User: A cysteine sits in a helix at this site on the ribonuclease P protein component from Neorickettsia, and a nanobody rests against it.

Target: MRLRGVKILSGRTFRYYQCNSFGCRSGSILLLISRGTTVEPVVGFIVTKKVGSAVKRNKVRRKLRGLLPFLVSMKKLLNRAYIFIPSPASVFSDFSAMREDVLSCLERAGRSH

Starting nanobody: QVQLQESGGGTVQPGGSLKLSCSAAPEGGSTILSMGWFRQAPGQEREFVAGILFVIDSPYYADSVKGRFTISRDNAMNAVYLQMNSVKAEDTAVYYCAAQLENDEGIIFTEVKYWGQGTQVTVSS

Structure prediction before any mutation:
């Protein structure tokens, strides 16, 4: 599954990138960023049942997915794997707050990674 | 901050089994990102054995222990267990419980900040 400029991971490939990834939380978003490089930026979303009903989980997933065009256009994604793991509080986060949380994690990863 | 307390170490025969336990007491409402086990044999560096990412309940194992060791957690408690089966002489080491918090940034299972005191496991005839 693909969005222009980024590949979206399926669930089985998540395990390959989870160990030895840089982990960072800001607000309702935990972001894992692979140490290893990829051919192109890849992203994954892990929205657990703790977030809520299927409807709530799908809404959160759509908000996170909606950030991708912005992140691609602003060149915020390197050739790495990015796994987004929202907390239950993300149900109540607006798009702007979610964006700032993701940008905060990406900035911290750039300084440490 | 998180305080870690291990137990369950001891002497076991080759081919035998042993179960290690670790409880965590995070301070200030901190959320645990991961817990796991590292080990250090005399004259060697501390090495990863097994770990769990709490947010997704995913276990991870070093190649040297796959199929022999199983890591699990207590869903109601911040505790992890290492079931060591089919133990070998090379499993002799001090085993350290390890934790990472969601508020701390770092490489998962590599940049560990919180350690237990260690528990000795000795595999001998």
């Amino acid at each position: 599954m693909r969005l222009r400029g980024v590949k979206i991971l399926s669930g089985r490939t998540f395990r390959y990138y989870q160990c030895n990834s840089f982990g960072c939380r800001s607000g309702s978003i935990l972001l894992l960023i692979s140490r290893g490089t990829t051919v192109e930026p890849v992203v994954g979303f892990i929205v657990t049942k703790k977030v809520g009903s299927a409807v709530k989980r799908n809404k959160v997933r759509r908000k996170l997915r909606g950030l991708l065009p912005f992140l691609v256009s602003m060149k915020k994604l390197l050739n790495r794997a990015y796994i987004f793991i929202p907390s239950p509080a993300s149900v109540f986060s607006d798009f702007s707050a979610m964006r700032e949380d993701v940008l905060s994690c990406l900035e911290r990863a750039g300084r440490s990674h | 901050q998180v305080q870690l307390q291990e137990s369950g170490g001891g002497t076991v025969q080759p081919g035998g089994s042993l179960k290690l336990s670790c409880s965590a007491a995070p301070e200030g409402g901190s959320t645990i990102l991961s817990m796991g086990w590292f080990r250090q044999a005399p004259g060697q560096e501390r090495e990863f054995v097994a770990g769990i990412l709490f947010v997704i309940d995913s276990p991870y194992y070093a190649d040297s222990v796959k199929g022999r060791f199983t890591i699990s957690r207590d869903n109601a408690m911040n505790a992890v267990y290492l079931q060591m089966n089919s133990v070998k002489a090379e499993d002799t080491a001090v085993y350290y419980c390890a934790a990472q918090l969601e508020n701390d940034e770092g490489i998962i299972f590599t940049e560990v900040k919180y350690w237990g005191q260690g528990t000795q496991v000795t595999v001998s005839s």

How do they meet?

Advisor: Numbering runs sequentially along each chain. The binder's Y60 and F109 lie against that cysteine, target C19. CDR2 reaches target R15 and Q18, while CDR3 forms backbone hydrogen bonds along target N20 to G23. All structures and outcomes here come from computation, not measurement. Each variant is compared with the reference, the best design so far.

User: Are L33A, I56G, G106Q and I107Y together predicted to engage the target more strongly?

Advisor: No, far less strongly, and no reliable pose emerges. L33 and I56 give up bulk that covered target L30, Q18 and I46, while larger side chains enter CDR3 beside target F22 and G23. No single change can be blamed.

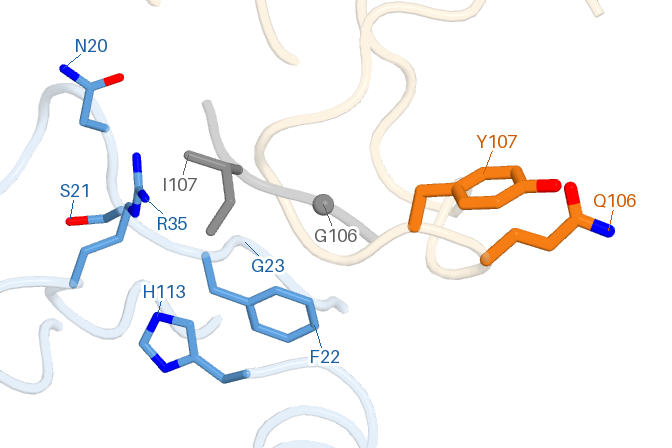
I107Y and G106Q overlaid on the earlier pose near target F22 and G23, with old side chains gray, new ones orange and target residues blue. The close-ups each come from a single predicted structure, whose polar contacts are dashed; a bond that most other predictions lack is treated as absent in the text.

User: In which direction do L33G, Y60N, G106Y and I108P push predicted binding?

Advisor: Sharply downward, with no dependable pose. Position 60 loses the ring that lay on target Q18 and C19. Proline lacks an amide hydrogen, so it may also disrupt the backbone bonds I108 made with target N20 and S21.

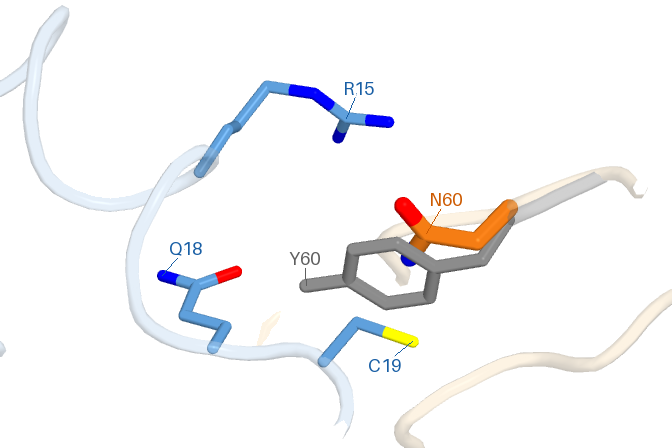
Y60N overlaid on the earlier pose near target R15, Q18 and C19.

User: Does the I108T variant bind more tightly than the reference in the model?

Advisor: No, about as tightly. The pose shifts, and this CDR3 position trades target N20, S21 and L32 for a backbone bond to target R35. The binder's L33 now covers target L32, perhaps compensating. The reference stays.

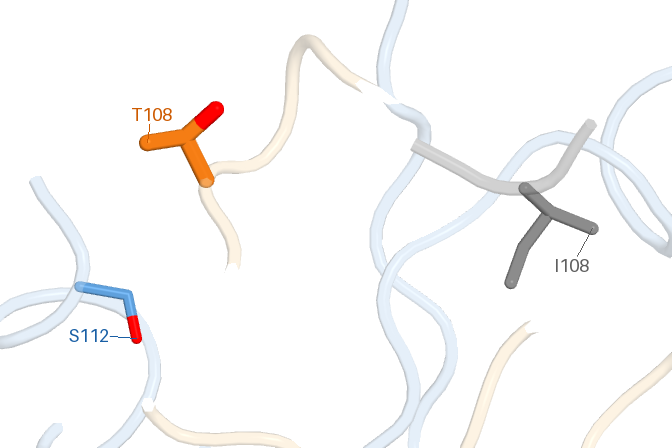
I108T near target S112, with the old binder overlaid on the new pose.

User: Suppose S58K, P59I, I108L and F109D are introduced. What happens to predicted binding?

Advisor: It weakens greatly, and the pose becomes uncertain. Lysine brings positive charge where S58 bonded to target R15, and aspartate replaces the ring against target C19. Either could contribute.

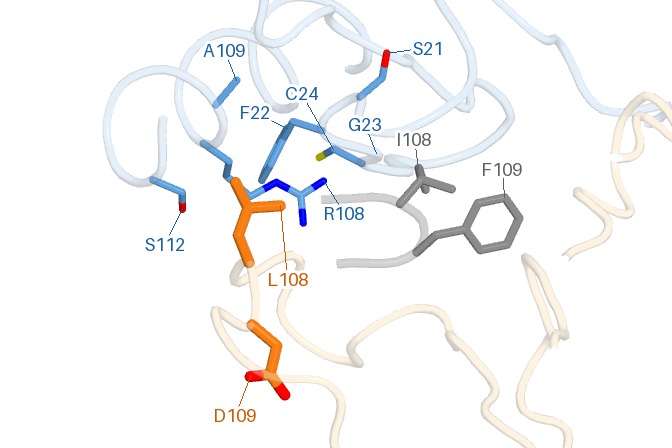
I108L and F109D overlaid on the earlier pose near target S21, F22 and G23.

User: Should I prioritize L53Y with Y60L?

Advisor: No, predicted binding falls steeply, leaving no trustworthy pose. Leucine cannot reproduce Y60's hydrogen bond to target Q18, and tyrosine adds bulk where L53 only grazed target Q18 and L32.

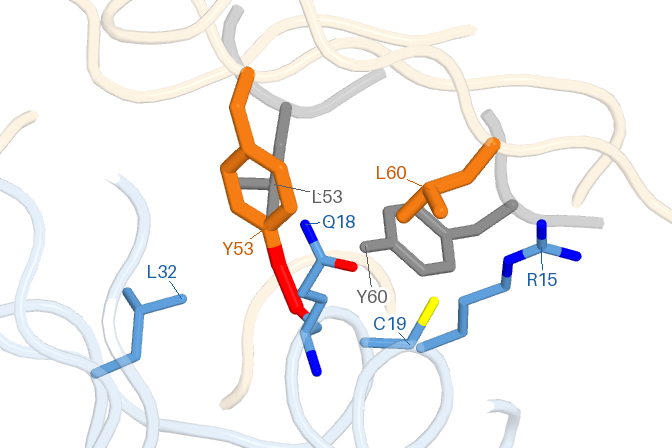
Y60L and L53Y near target Q18, C19 and L32.

User: Would S30F leave predicted binding any different?

Advisor: Essentially no. Neither side chain at this CDR1 position holds a steady target contact, although the binder's E111 gains a hydrogen bond to target H113. The change is not kept.

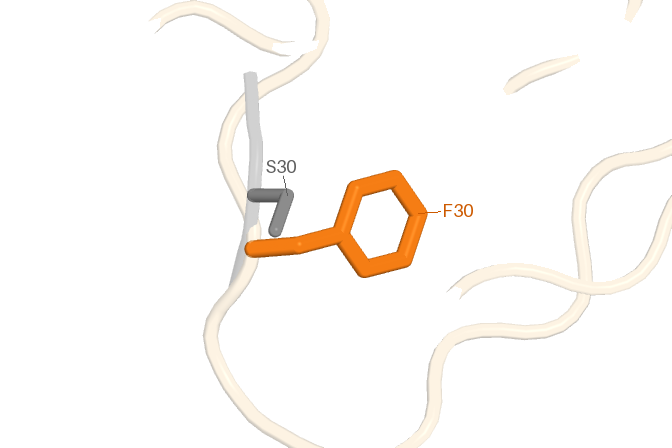
S30F, with no target residue close enough to draw.

User: Is D104S expected to engage the target more strongly?

Advisor: No, about as strongly. Both side chains merely brush target G23, so the charge seems dispensable. Some CDR2 contacts rearrange, and the reference stays.

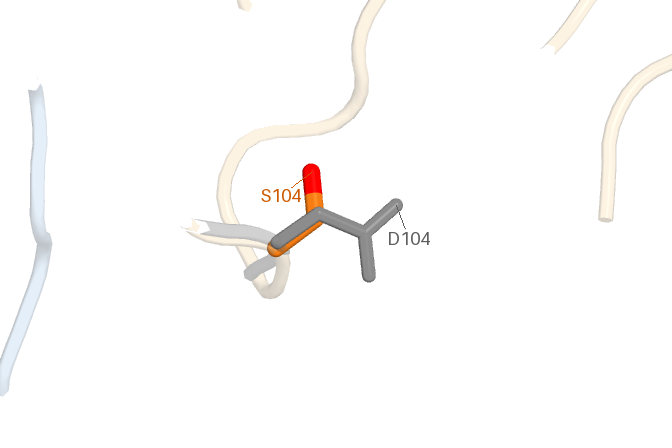
D104S, with no target residue close enough to draw.

User: Which way does Y60R push predicted binding?

Advisor: Upward, making this the new reference. Arginine stays against target C19 but loses tyrosine's contacts with target Q18, to which the binder's S58 now bonds. Other contacts disappear too, so the gain has no obvious explanation.

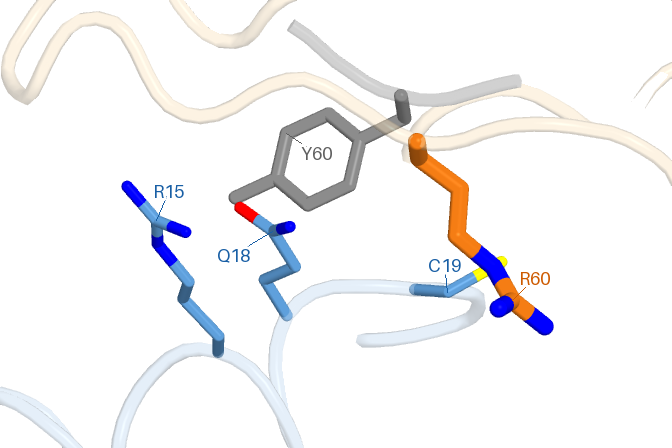
Y60R near target R15, Q18 and C19.

User: Does the variant with I56P and E102R bind more tightly in the model?

Advisor: No, far less tightly, and it finds no convincing pose. E102 formed a salt bridge with target R25, which arginine would probably repel. Proline may also distort CDR2 where I56 met target I46.

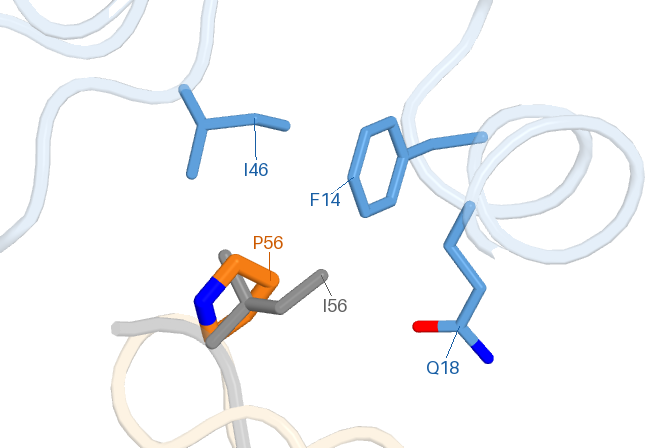
I56P overlaid on the earlier pose near target F14, Q18 and I46.

User: Suppose L33W, L53Y, I107M and I108S go in together. What is predicted?

Advisor: Little change in binding, but a different pose. W33 spreads over target R25, I29, L30 and S87, and Y53 moves onto target L30 and L32. M107 keeps target F22, while the backbone bond at 108 moves from target S21 to G23. The reference stays.

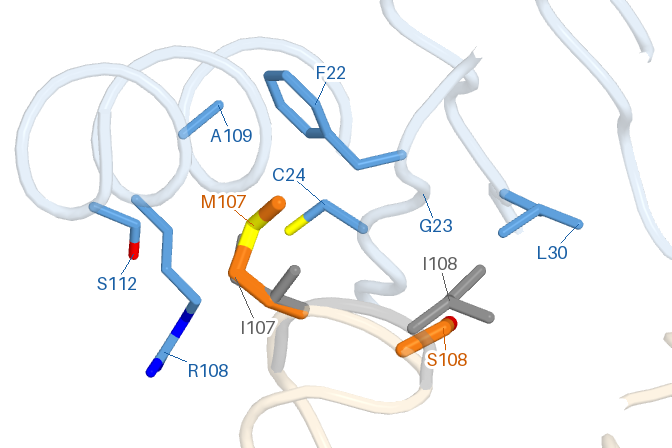
I107M and I108S near target F22, G23 and C24, with the old binder overlaid on the new pose.

User: Should I prioritize G106L with I108T?

Advisor: No, predicted binding drops heavily, with no settled pose. I108T alone was tolerated in the starting design, so suspicion falls on G106L. Glycine's small size and flexibility may permit its backbone bond with target G23.

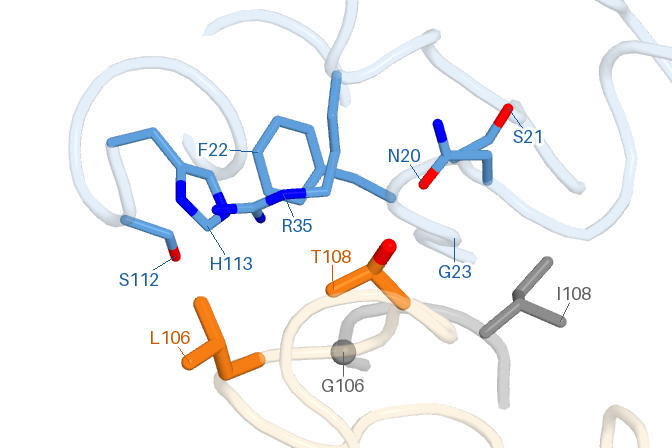
I108T and G106L near target S21, F22 and G23.

User: Would P59T, R60Y, I107T and E111G leave predicted binding any different?

Advisor: Yes, much stronger, and this becomes the reference. In a shifted pose, T59 makes a backbone bond to target R15, and the restored Y60 lies on target R15 and C19 and bonds to Q18. T107 touches less of the target than isoleucine did but hydrogen bonds to target R35. G111 gives up the bond to target H113. This variant alone cannot apportion the credit.

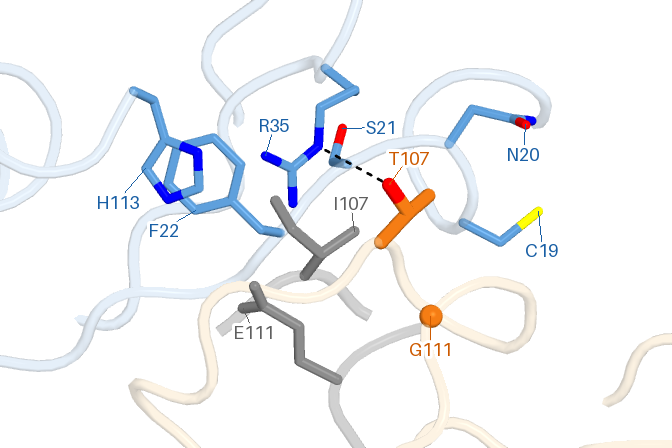
I107T and E111G near target N20, R35 and H113.

User: Is T107I expected to engage the target more strongly?

Advisor: No, far less strongly. Isoleucine lies against target S21, F22 and R35, but has no hydroxyl for the hydrogen bond to R35. The binder's E105 also loses its bonds to target R35 and S112. Polar contacts seem to outweigh packing here.

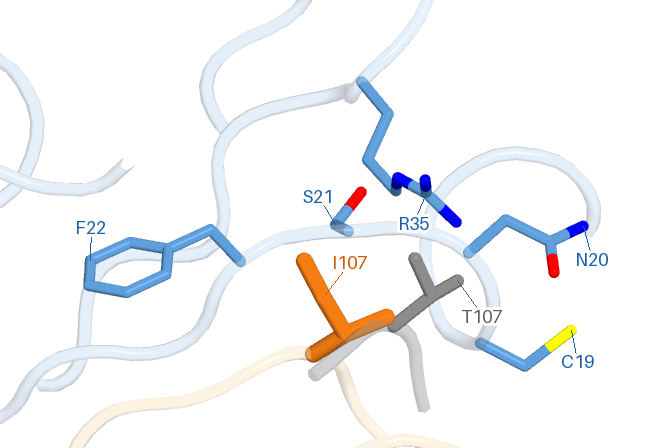
T107I near target S21, F22 and R35.

User: In which direction do F54W and T110R push predicted binding?

Advisor: Upward, and both carry into the new reference. R110 hydrogen bonds to target N20, where threonine had no steady contact. W54 holds no lasting contact, whereas phenylalanine skimmed target K50, and the binder's D57 loses its salt bridge to K50. Arginine's reach is a plausible cause, though neither change is isolated.

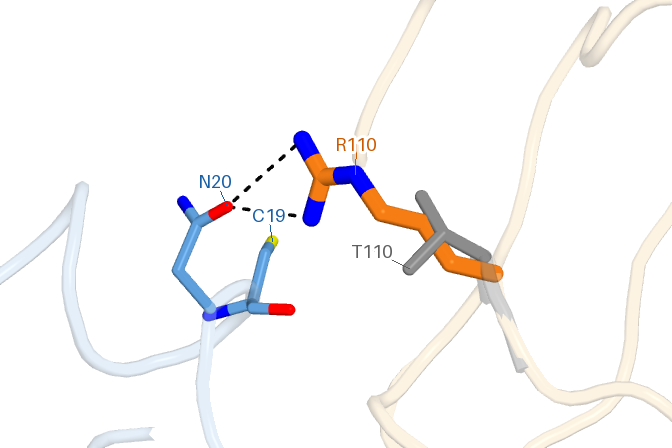
T110R near target C19 and N20.

User: On this background, does the T107I variant bind more tightly in the model?

Advisor: No, far less tightly. Isoleucine covers target N20, S21, F22 and R35, yet the hydrogen bond to R35 is again missing. That strengthens the case for threonine's hydroxyl.

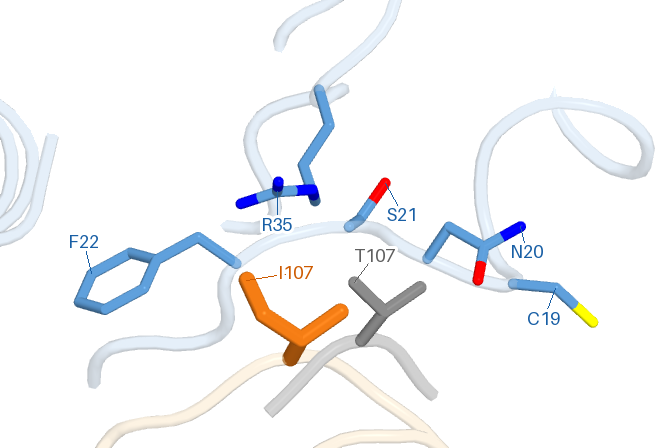
T107I near target N20, S21, F22 and R35.

User: Suppose L53I, T107I, I108V and F109V are combined. What happens to predicted binding?

Advisor: It weakens greatly, and no credible pose remains. T107I is already costly alone. The valines also shrink side chains that covered target C19, S21 and L32, and L53I reshapes one touching target Q18.

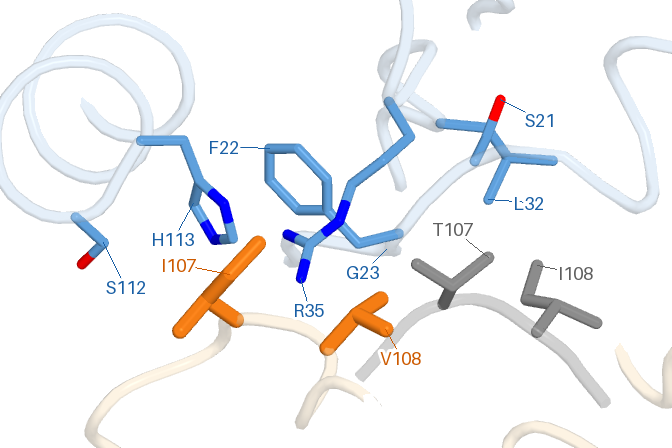
I108V and T107I overlaid on the earlier pose near target S21, L32 and R35.

User: Should I prioritize K113R?

Advisor: There is no particular reason, as predicted binding is about the same. This CDR3 position keeps its positive charge and has no steady target contact either way. The reference stays.

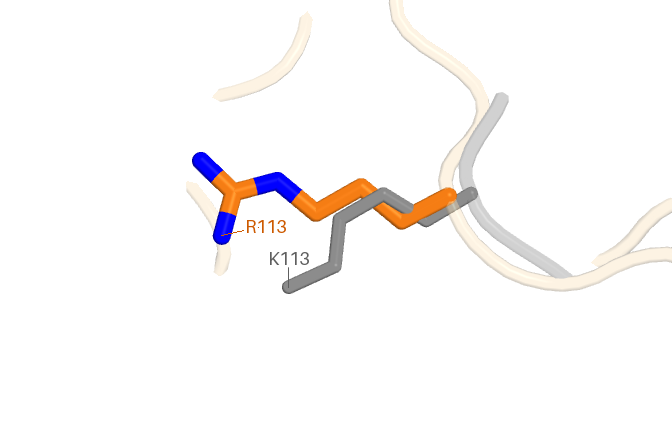
K113R, with no target residue close enough to draw.

User: Which design comes out best?

Advisor: The one carrying F54W, P59T, I107T, T110R and E111G, with tyrosine back at 60. It is predicted to bind far better than the start, with a confidently modelled interface.

Final nanobody: QVQLQESGGGTVQPGGSLKLSCSAAPEGGSTILSMGWFRQAPGQEREFVAGILWVIDSTYYADSVKGRFTISRDNAMNAVYLQMNSVKAEDTAVYYCAAQLENDEGTIFRGVKYWGQGTQVTVSS

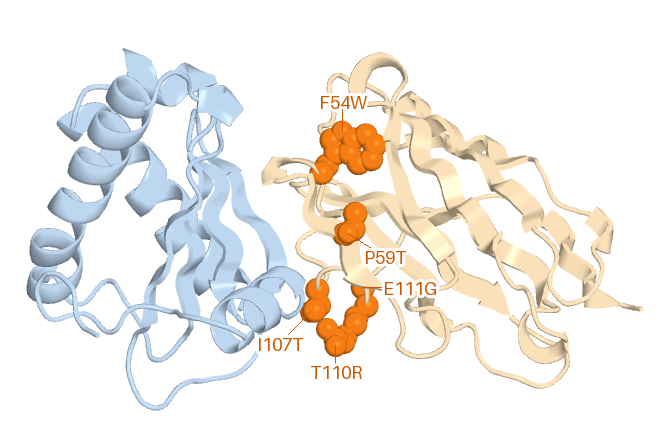
The final complex, target pale blue and binder pale orange, with side chains that differ from the start as orange spheres.

User: What does this target want from a binder?

Advisor: The predictions most clearly favor a small hydrogen-bonding side chain, threonine, at binder position 107, facing target R35. They also favor a long polar one at 110 reaching target N20, though that evidence comes from a paired change.

The best model covers target C19 with Y60, I108 and F109, and arginine also serves at 60. Hydrophobic L33, V55 and I56 cover target L30, I46 and I85, and acidic E102 pairs with target R25. Backbone bonds join binder 59 to target R15 and binder 108 to target S21.

The predictions discourage returning to isoleucine at 107. More tentatively, since these come only in combinations, they discourage bulk at 106, proline at 56 or 108, smaller replacements for the rings at 60 and 109, and positive charge at 102.